The target was an HTH hxlR-type domain-containing protein from Secundilactobacillus, or possibly one domain of it: MIVTKRDISVGTRVGLELINNKWYALILTNLTDDFSDFMILRKKIRGISTLNLLLAISKLMTLGLITDDDEYAYRLLPAGVAMQNVLNTLHHWGNQQLKGLNQATMR

The starting binder was an antibody Fv, with a heavy chain (HC) and a light chain (LC): VH: EVQLVESGGGLVQPGGSLRLSCAASGFTDDSSGYHWVRQAPGKGLEWVASIFPDIKKTYYADSVKGRFTISADTSKNTAYLQMNSLRAEDTAVYYCARIRFVDGKDPLAYWGQGTLVTVSS VL: DIQMTQSPSSLSASVGDRVTITCRASQSISDDLAWYQQKPGKAPKLLIYSASSLESGVPSRFSGSRSGTDFTLTISSLQPEDFATYYCQQNMGILLTFGQGTKVEIK

Co-folded model of the target and the binder:
């Protein structure tokens, strides 16, 4: 089957929806492949409530991006590490664009 | 209007069991969960257990772990607290409470009027 | 566990007095603190959430503030209906904890 370039692939669309959610992105960027406690994670994410964090964690676990220790600690799975790298690349690209904008404004 | 109504309290001997119910009405948000908070006579408030049905998670205070089980039937908008191996120190008014999810804050804004559990011989 | 140390355990005051109740958290909980009022035979009633936000329908004589891990409930001019027990409660973590309460009595 030939897929036209009119449509973003299902995989790309899922990725875009995921990184557009600030809670999911912040959770993924604040975890490692070592377990980190719920309270520590919540303190790193300014403005997130306990309920919002529980809901977001549940979604990321369902997607296979993170896992728990059957209690209150969480870590990245390999797919979560891969997505964190995507977020880091987006961060780097965006910072390059901001530097360009600042230089243009100085003129 | 939102409402929480607890039931199932009563007098029970040590080692006995009781099942409390919390019937909820008027709530449109299923994600806020149900929380049991108890108050022994003349004492302060103590959180007991929480259930978040949407994510299938339950949490317990250390004082009740292994003895109490929180559950929910979302089709009936009702939470339950099964209390086994009851002790004298479990004597309390048991309140059902729910959080208000507004502005990303989690206060226990909704409370029932409580149901009394008395554990004595 | 996050310990909430509330003081005083009781106080006597007259109508019109300014009343201050304090609550100290054993660790940083940001603004994740609520204040409740409870009258004999009644359920607790939410007064203040997020440390300083006044619940709808609560009189403006009630106010809350935070300094680090110290939280204060103030009643600017005590009214006859304000004689009650007051509790602080942290909701930073999954495990909720309350202060031991402050009973406000008629002098």
């Amino acid at each position: 089957m030939i897929v036209t370039k009119r449509d973003i692939s299902v995989g790309t669309r899922v990725g875009l929806e995921l990184i557009n959610n600030k809670w999911y992105a912040l959770i993924l960027t604040n975890l490692t492949d070592d377990f980190s406690d719920f309270m520590i994670l919540r303190k790193k994410i300014r403005g997130i409530s306990t309920l919002n964090l529980l809901l977001a964690i549940s979604k990321l676990m369902t997607l296979g991006l993170i896992t728990d220790d059957d209690e209150y600690a969480y870590r990245l799975l390999p797919a979560g590490v891969a997505m964190q790298n995507v977020l880091n690349t987006l961060h780097h690209w965006g910072n390059q664009q901001l530097k360009g904008l600042n230089q243009a404004t100085m003129r | 209007e939102v409402q929480l109504v607890e039931s199932g309290g009563g007098l029970v001997q040590p080692g006995g069991s009781l099942r409390l119910s919390c019937a909820a009405s008027g709530f449109t948000d299923d994600s806020s969960g149900y929380h049991w908070v108890r108050q022994a006579p003349g004492k302060g408030l103590e959180w007991v257990a929480s259930i978040f049905p949407d994510i299938k998670k339950t949490y317990y205070a250390d004082s009740v772990k292994g003895r109490f089980t929180i559950s929910a039937d979302t089709s009936k908008n009702t939470a339950y607290l099964q209390m086994n191996s009851l002790r004298a120190e479990d004597t309390a008014v048991y309140y059902c409470a729910r959080i208000r999810f507004v502005d990303g804050k989690d206060p226990l804004a909704y409370w029932g009027q409580g149901t009394l559990v008395t554990v004595s011989s | 566990d996050i310990q909430m140390t509330q003081s005083p355990s009781s106080l006597s005051a007259s109508v019109g007095d300014r009343v201050t109740i304090t609550c100290r958290a054993s660790q940083s909980i940001s603004d994740d603190l609520a204040w409740y009022q409870q009258k004999p035979g009644k359920a607790p009633k939410l007064l203040i959430y997020s440390a300083s936000s006044l619940e709808s329908g609560v009189p403006s004589r009630f106010s809350g503030s935070r300094s680090g891990t110290d939280f204060t409930l103030t009643i600017s001019s005590l009214q006859p209906e304000d004689f009650a027990t007051y509790y602080c409660q942290q909701n930073m973590g999954i495990l909720l904890t309350f202060g031991q309460g402050t009973k406000v009595e008629i002098k």

Our site included helical residues from Phe38 to Lys43 and from Thr50 to Ser58, the loop between them, and Asp68 and Tyr72 further along. Residues marked HC or LC belong to the binder, numbered sequentially along each chain, and all others belong to the target.

Nobody measured binding here, and every structure and outcome came from computation. Each candidate was compared with the baseline, the best design up to that point. We began with a design that had no reliable modelled position on the target.

## Candidate 1: HC Y59I

HC Y59I, in CDR-H2, appeared inconsequential for predicted binding. The new isoleucine rested against Tyr72, a reasonable partner for a nonpolar side chain. That contact brought no clear advantage, so the baseline kept its tyrosine.

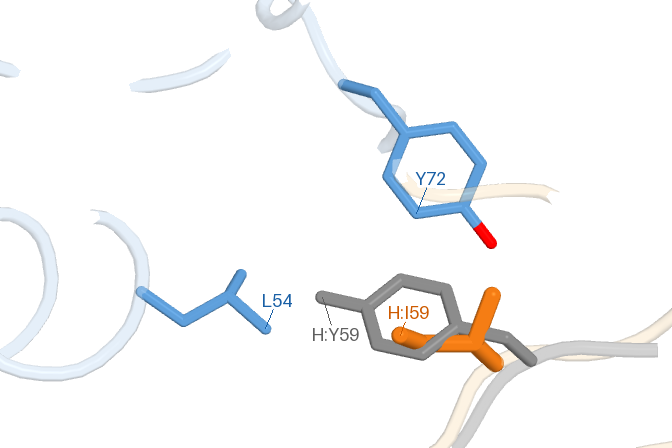
HC Y59I near Leu54 and Tyr72, with the old side chain in gray, the new one in orange and the target's residues in blue. In every panel, a dashed line is a polar contact in that particular model; the text counts only contacts that most of the models share.

## Candidate 2: LC G93A

The LC G93A mutant was expected to bind less avidly than the baseline. Adding a methyl group restricts the backbone, which may have mattered in CDR-L3, but neither design settled into a pose that could explain the loss. We kept glycine.

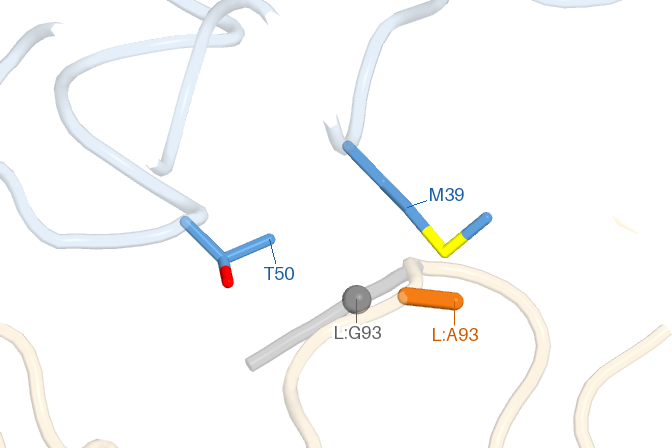
LC G93A, shown with Met39 and Thr50.

## Candidate 3: HC D106Q and LC G93A

With HC D106Q and LC G93A together, predicted binding suffered. Glutamine removed a negative charge from CDR-H3, and the pose remained uncertain. Since the alanine had already lost on its own, we could not blame the glutamine. Neither was retained.

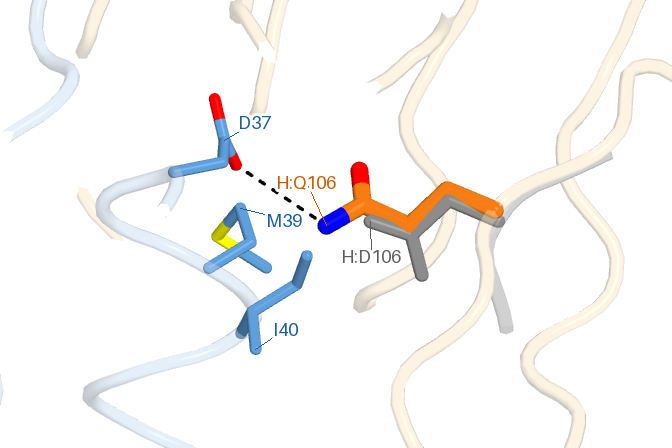
HC D106Q near Asp37, Met39 and Ile40, with the old binder laid onto the new pose.

## Candidate 4: HC I55L and I99T

Computed binding strength for the variant with HC I55L and I99T seemed lower than for the baseline. One change moved a side-chain branch in CDR-H2, and the other put a smaller, polar residue in CDR-H3. No dependable contacts told us which mattered, and both isoleucines stayed.

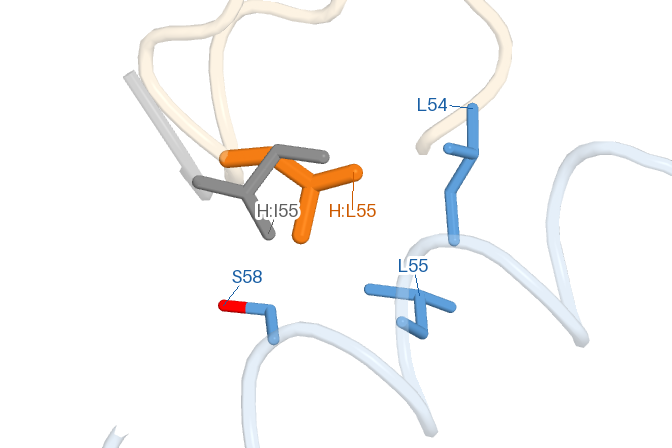
HC I55L beside Leu54, Leu55 and Ser58.

## Candidate 5: HC G104N and D106L

Against the baseline, HC G104N with D106L was predicted to make a poorer binder. CDR-H3 gave up a flexible glycine and traded a charge for a hydrocarbon side chain. The binder still lacked a clear position, leaving the cause open, and we dropped the pair.

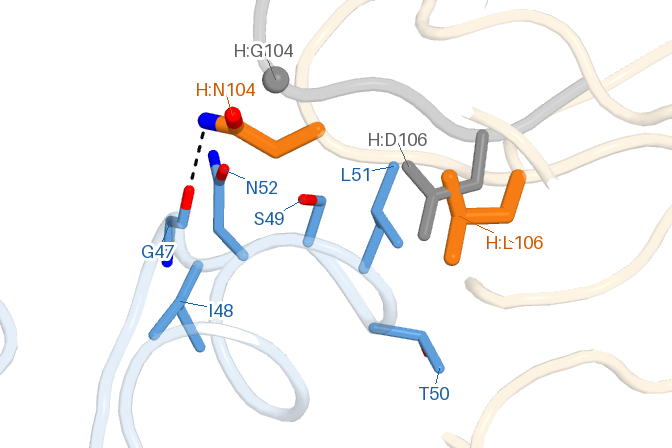
HC G104N and D106L, with the target stretch from Gly47 to Asn52.

## Candidate 6: HC D106I and LC M92Q

Compared with the baseline, the binder carrying HC D106I and LC M92Q showed a loss of predicted affinity. CDR-H3 became less polar and CDR-L3 more so, without yielding a credible pose to interpret. The baseline stood.

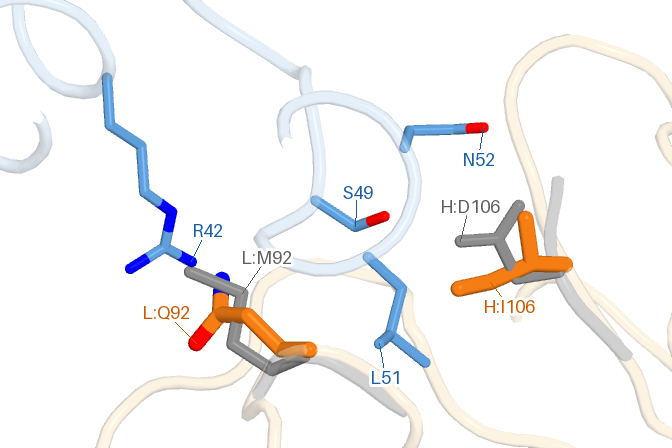
HC D106I and LC M92Q near Arg42, Ser49, Leu51 and Asn52, with the old binder laid onto the new pose.

## Candidate 7: LC D32L

LC D32L appeared to make little difference to modelled binding. It replaced a CDR-L1 carboxylate with a nonpolar group of similar size. With both poses uncertain, the tie said little about what this position needed, and aspartate remained.

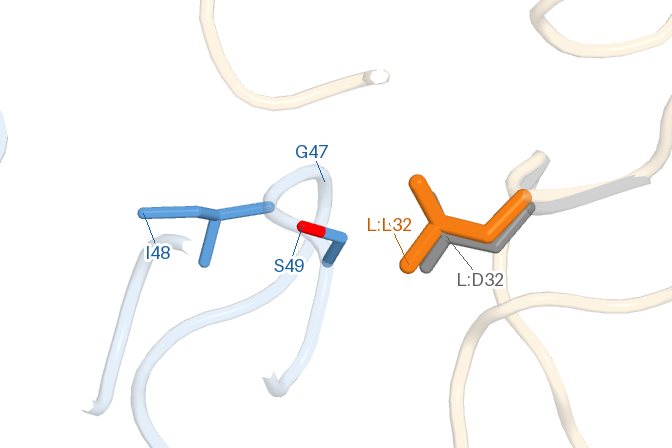
LC D32L near Gly47, Ile48 and Ser49, with the old binder laid onto the new pose.

## Candidate 8: HC Y59N and LC M92W

The mutant combining HC Y59N and LC M92W was expected to bind less avidly than the baseline. It lost an aromatic ring in CDR-H2 and replaced a pliable methionine in CDR-L3 with a bulky, rigid tryptophan. We had no trustworthy contacts to separate these effects, and kept neither change.

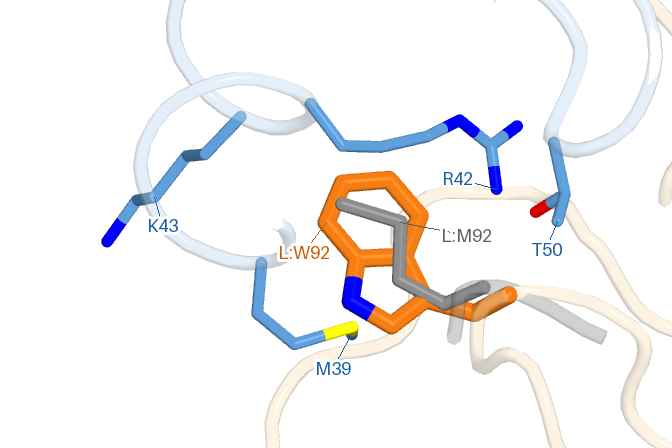
LC M92W, shown with Met39, Arg42, Lys43 and Thr50.

## Candidate 9: LC G93F

As for LC G93F, predicted binding suffered, and the pose stayed unresolved. Both a small and a large side chain had now lost to glycine here. Perhaps CDR-L3 needed glycine's backbone freedom, or had no room to spare. Glycine stayed.

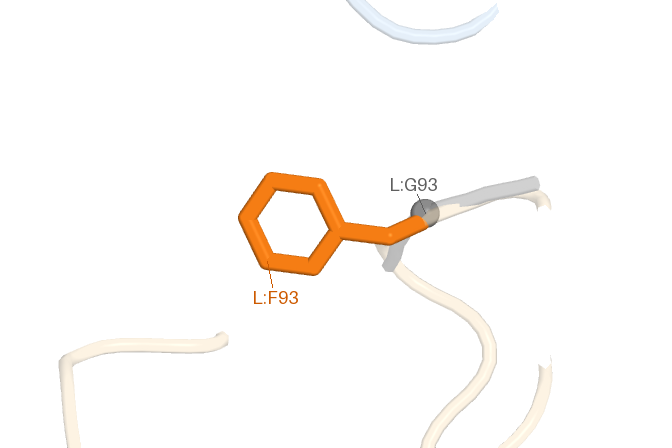
LC G93F, with the old binder laid onto the new pose and no target residue close enough to draw.

## Candidate 10: HC Y59H and D106E

Modelled binding strength with HC Y59H and D106E seemed below that of the baseline. Histidine offered a smaller, more polar ring, while glutamate held the same charge one carbon further out. Again no firm pose explained the result, and we retained the starting design.

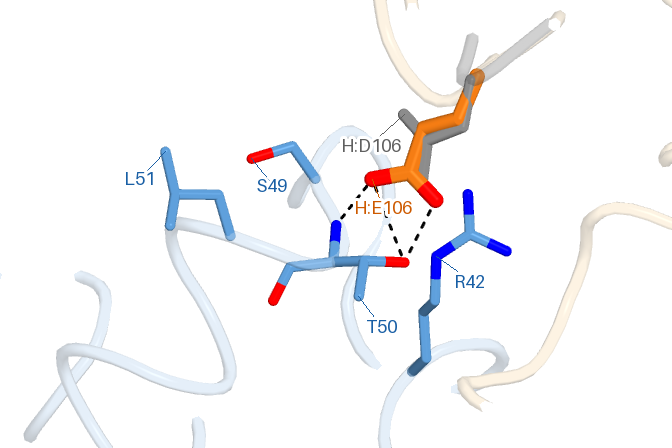
HC D106E near Arg42, Ser49, Thr50 and Leu51, with the old binder laid onto the new pose.

## Candidate 11: HC S32F and LC S30Y

Against the baseline, HC S32F with LC S30Y was predicted to give a better binder. Now we had a pose we could read. In CDR-L1, LC Tyr30 hydrogen-bonded to the backbone of Lys43 and lay against Arg46. Tyrosine suits such a spot, since its hydroxyl reaches further than serine's and its ring can rest along an arginine.

HC Phe32, in CDR-H1, made no consistent contact with the target. That pointed toward the tyrosine, although neither change was tested alone. Both entered the new baseline.

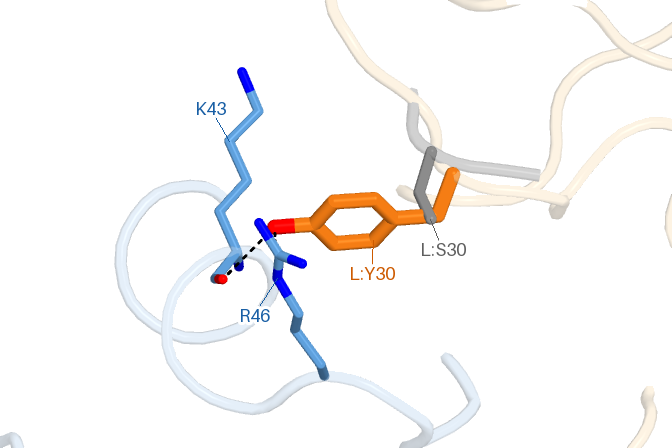
LC S30Y beside Lys43 and Arg46.

## Candidate 12: HC D106I and LC N91H

Relative to that baseline, the binder carrying HC D106I and LC N91H showed a large loss of predicted affinity, and its pose became unreliable. HC Asp106 had hydrogen-bonded to the backbone of Thr50 and Leu51, while LC Asn91 had used its own backbone to bond with Thr50.

A carboxylate is well suited to accepting bonds from exposed backbone amides, which isoleucine's side chain cannot do. That was a plausible cause, but histidine might also have disturbed CDR-L3. We discarded both changes.

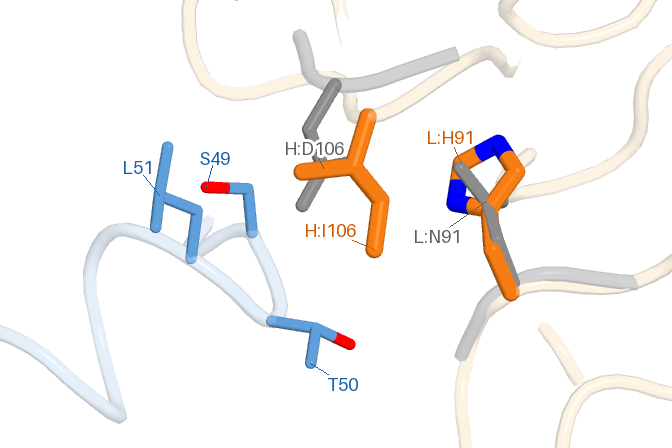
HC D106I and LC N91H near Ser49, Thr50 and Leu51, with the variant laid onto the earlier design's pose.

## Candidate 13: HC F101Q

HC F101Q appeared beneficial to predicted binding. The CDR-H3 phenylalanine had packed against Leu51 and Asn52, whereas glutamine formed hydrogen bonds with Ser49 and Asn52. Its amide can both donate and accept, which probably suited these polar neighbours better than a ring did.

The gain came even though HC Ile99 lost its contact with Leu51. Because this change was made alone, we could give it the credit, and it joined the baseline.

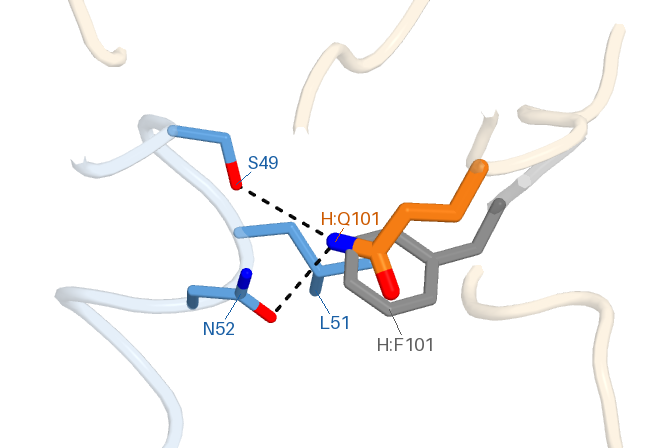
HC F101Q among Ser49, Leu51 and Asn52.

## Candidate 14: HC Q101L and LC L95P

The mutant with HC Q101L and LC L95P was expected to bind far less avidly than the baseline, and no convincing pose survived. Leucine could not reproduce glutamine's hydrogen bonds to Ser49 and Asn52. LC Leu95 had only grazed Tyr72, but proline constrains the backbone and could have reshaped CDR-L3.

The earlier design had held a pose with nonpolar phenylalanine at HC position 101, so the missing bonds may not have been the whole story. Neither change went forward.

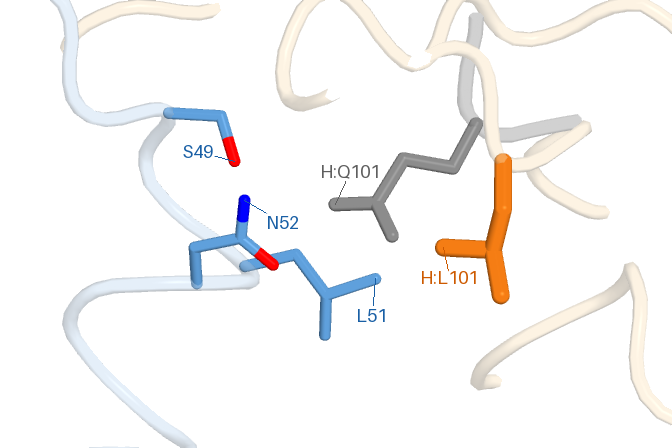
HC Q101L near Ser49, Leu51 and Asn52, with the variant laid onto the earlier design's pose.

## Candidate 15: HC S31K and F32I

With HC S31K and F32I, both in CDR-H1, predicted binding improved. HC Ser31 had lacked a lasting contact, whereas lysine reached Leu55, presumably through the hydrocarbon part of its side chain. HC Phe32 had by now come to rest on Leu51, and the smaller isoleucine preserved that contact.

Elsewhere, the backbones of HC Gly104 and LC Asn91 gained hydrogen bonds to Arg42. HC Asp106 lost a bond to Ser49 and its packing against Leu51, and LC Tyr30 lost its bond to the Lys43 backbone. The benefit may therefore have reflected a wider resettling of the interface, and we could assign it to neither change alone. Both were kept.

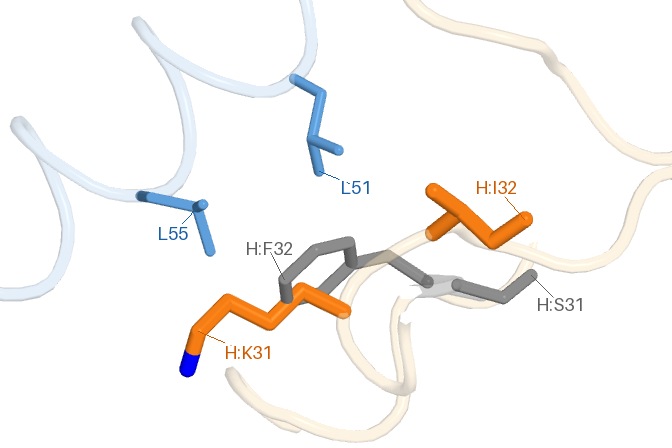
HC S31K and F32I beside Leu51 and Leu55.

## The resulting design

That candidate was the best overall, with this sequence: VH: EVQLVESGGGLVQPGGSLRLSCAASGFTDDKIGYHWVRQAPGKGLEWVASIFPDIKKTYYADSVKGRFTISADTSKNTAYLQMNSLRAEDTAVYYCARIRQVDGKDPLAYWGQGTLVTVSS VL: DIQMTQSPSSLSASVGDRVTITCRASQSIYDDLAWYQQKPGKAPKLLIYSASSLESGVPSRFSGSRSGTDFTLTISSLQPEDFATYYCQQNMGILLTFGQGTKVEIK

It differed from the start by HC S31K, S32I and F101Q, and LC S30Y. Its predicted binding was far better, although the modelled interface was only moderately certain.

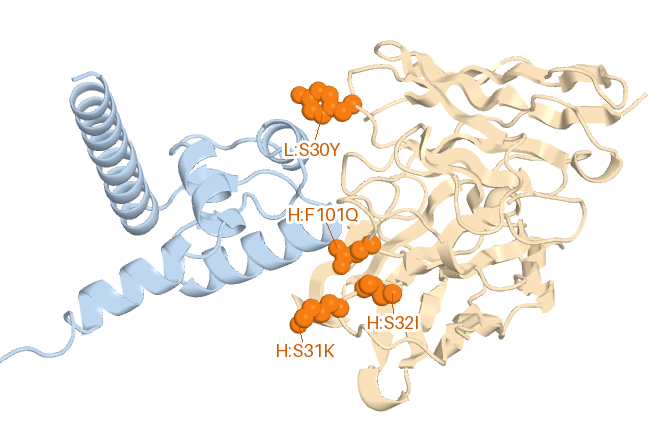
The whole final complex, with the target in pale blue, the binder in pale orange and the side chains that differ from the start as orange spheres.

So what did this target want? The predictions favored nonpolar surface over Leu51, Leu54 and Leu55, supplied by HC Ile32, Phe52 and Ile55 and the long side chain of HC Lys31. HC Tyr59 and LC Ile94 and Leu95 packed around Tyr72, with LC Ile94 also reaching Phe38 and Leu54.

From Ser49 to Asn52, they favored hydrogen-bonding partners. The clearest evidence was for an amide at HC position 101. The short carboxylate of HC Asp106 also looked valuable, since every candidate replacing it fared worse, though always alongside another change.

Around Met39, Arg42 and Lys43, the model combined packing by LC Met92 and Tyr30 with hydrogen bonds from LC Gln27 and several backbone groups. Salt bridges joined LC Asp32 to Arg42 and HC Lys57 to Asp68. HC Lys105 sat close to the like-charged Arg42, a possible liability that went untested.

The predictions argued against adding a side chain at LC Gly93 and, more tentatively, against nonpolar residues at HC positions 101 and 106, histidine at LC 91 or proline at LC 95. They favored a binder that covered the target's leucines while meeting the polar groups beside them with hydrogen bonds.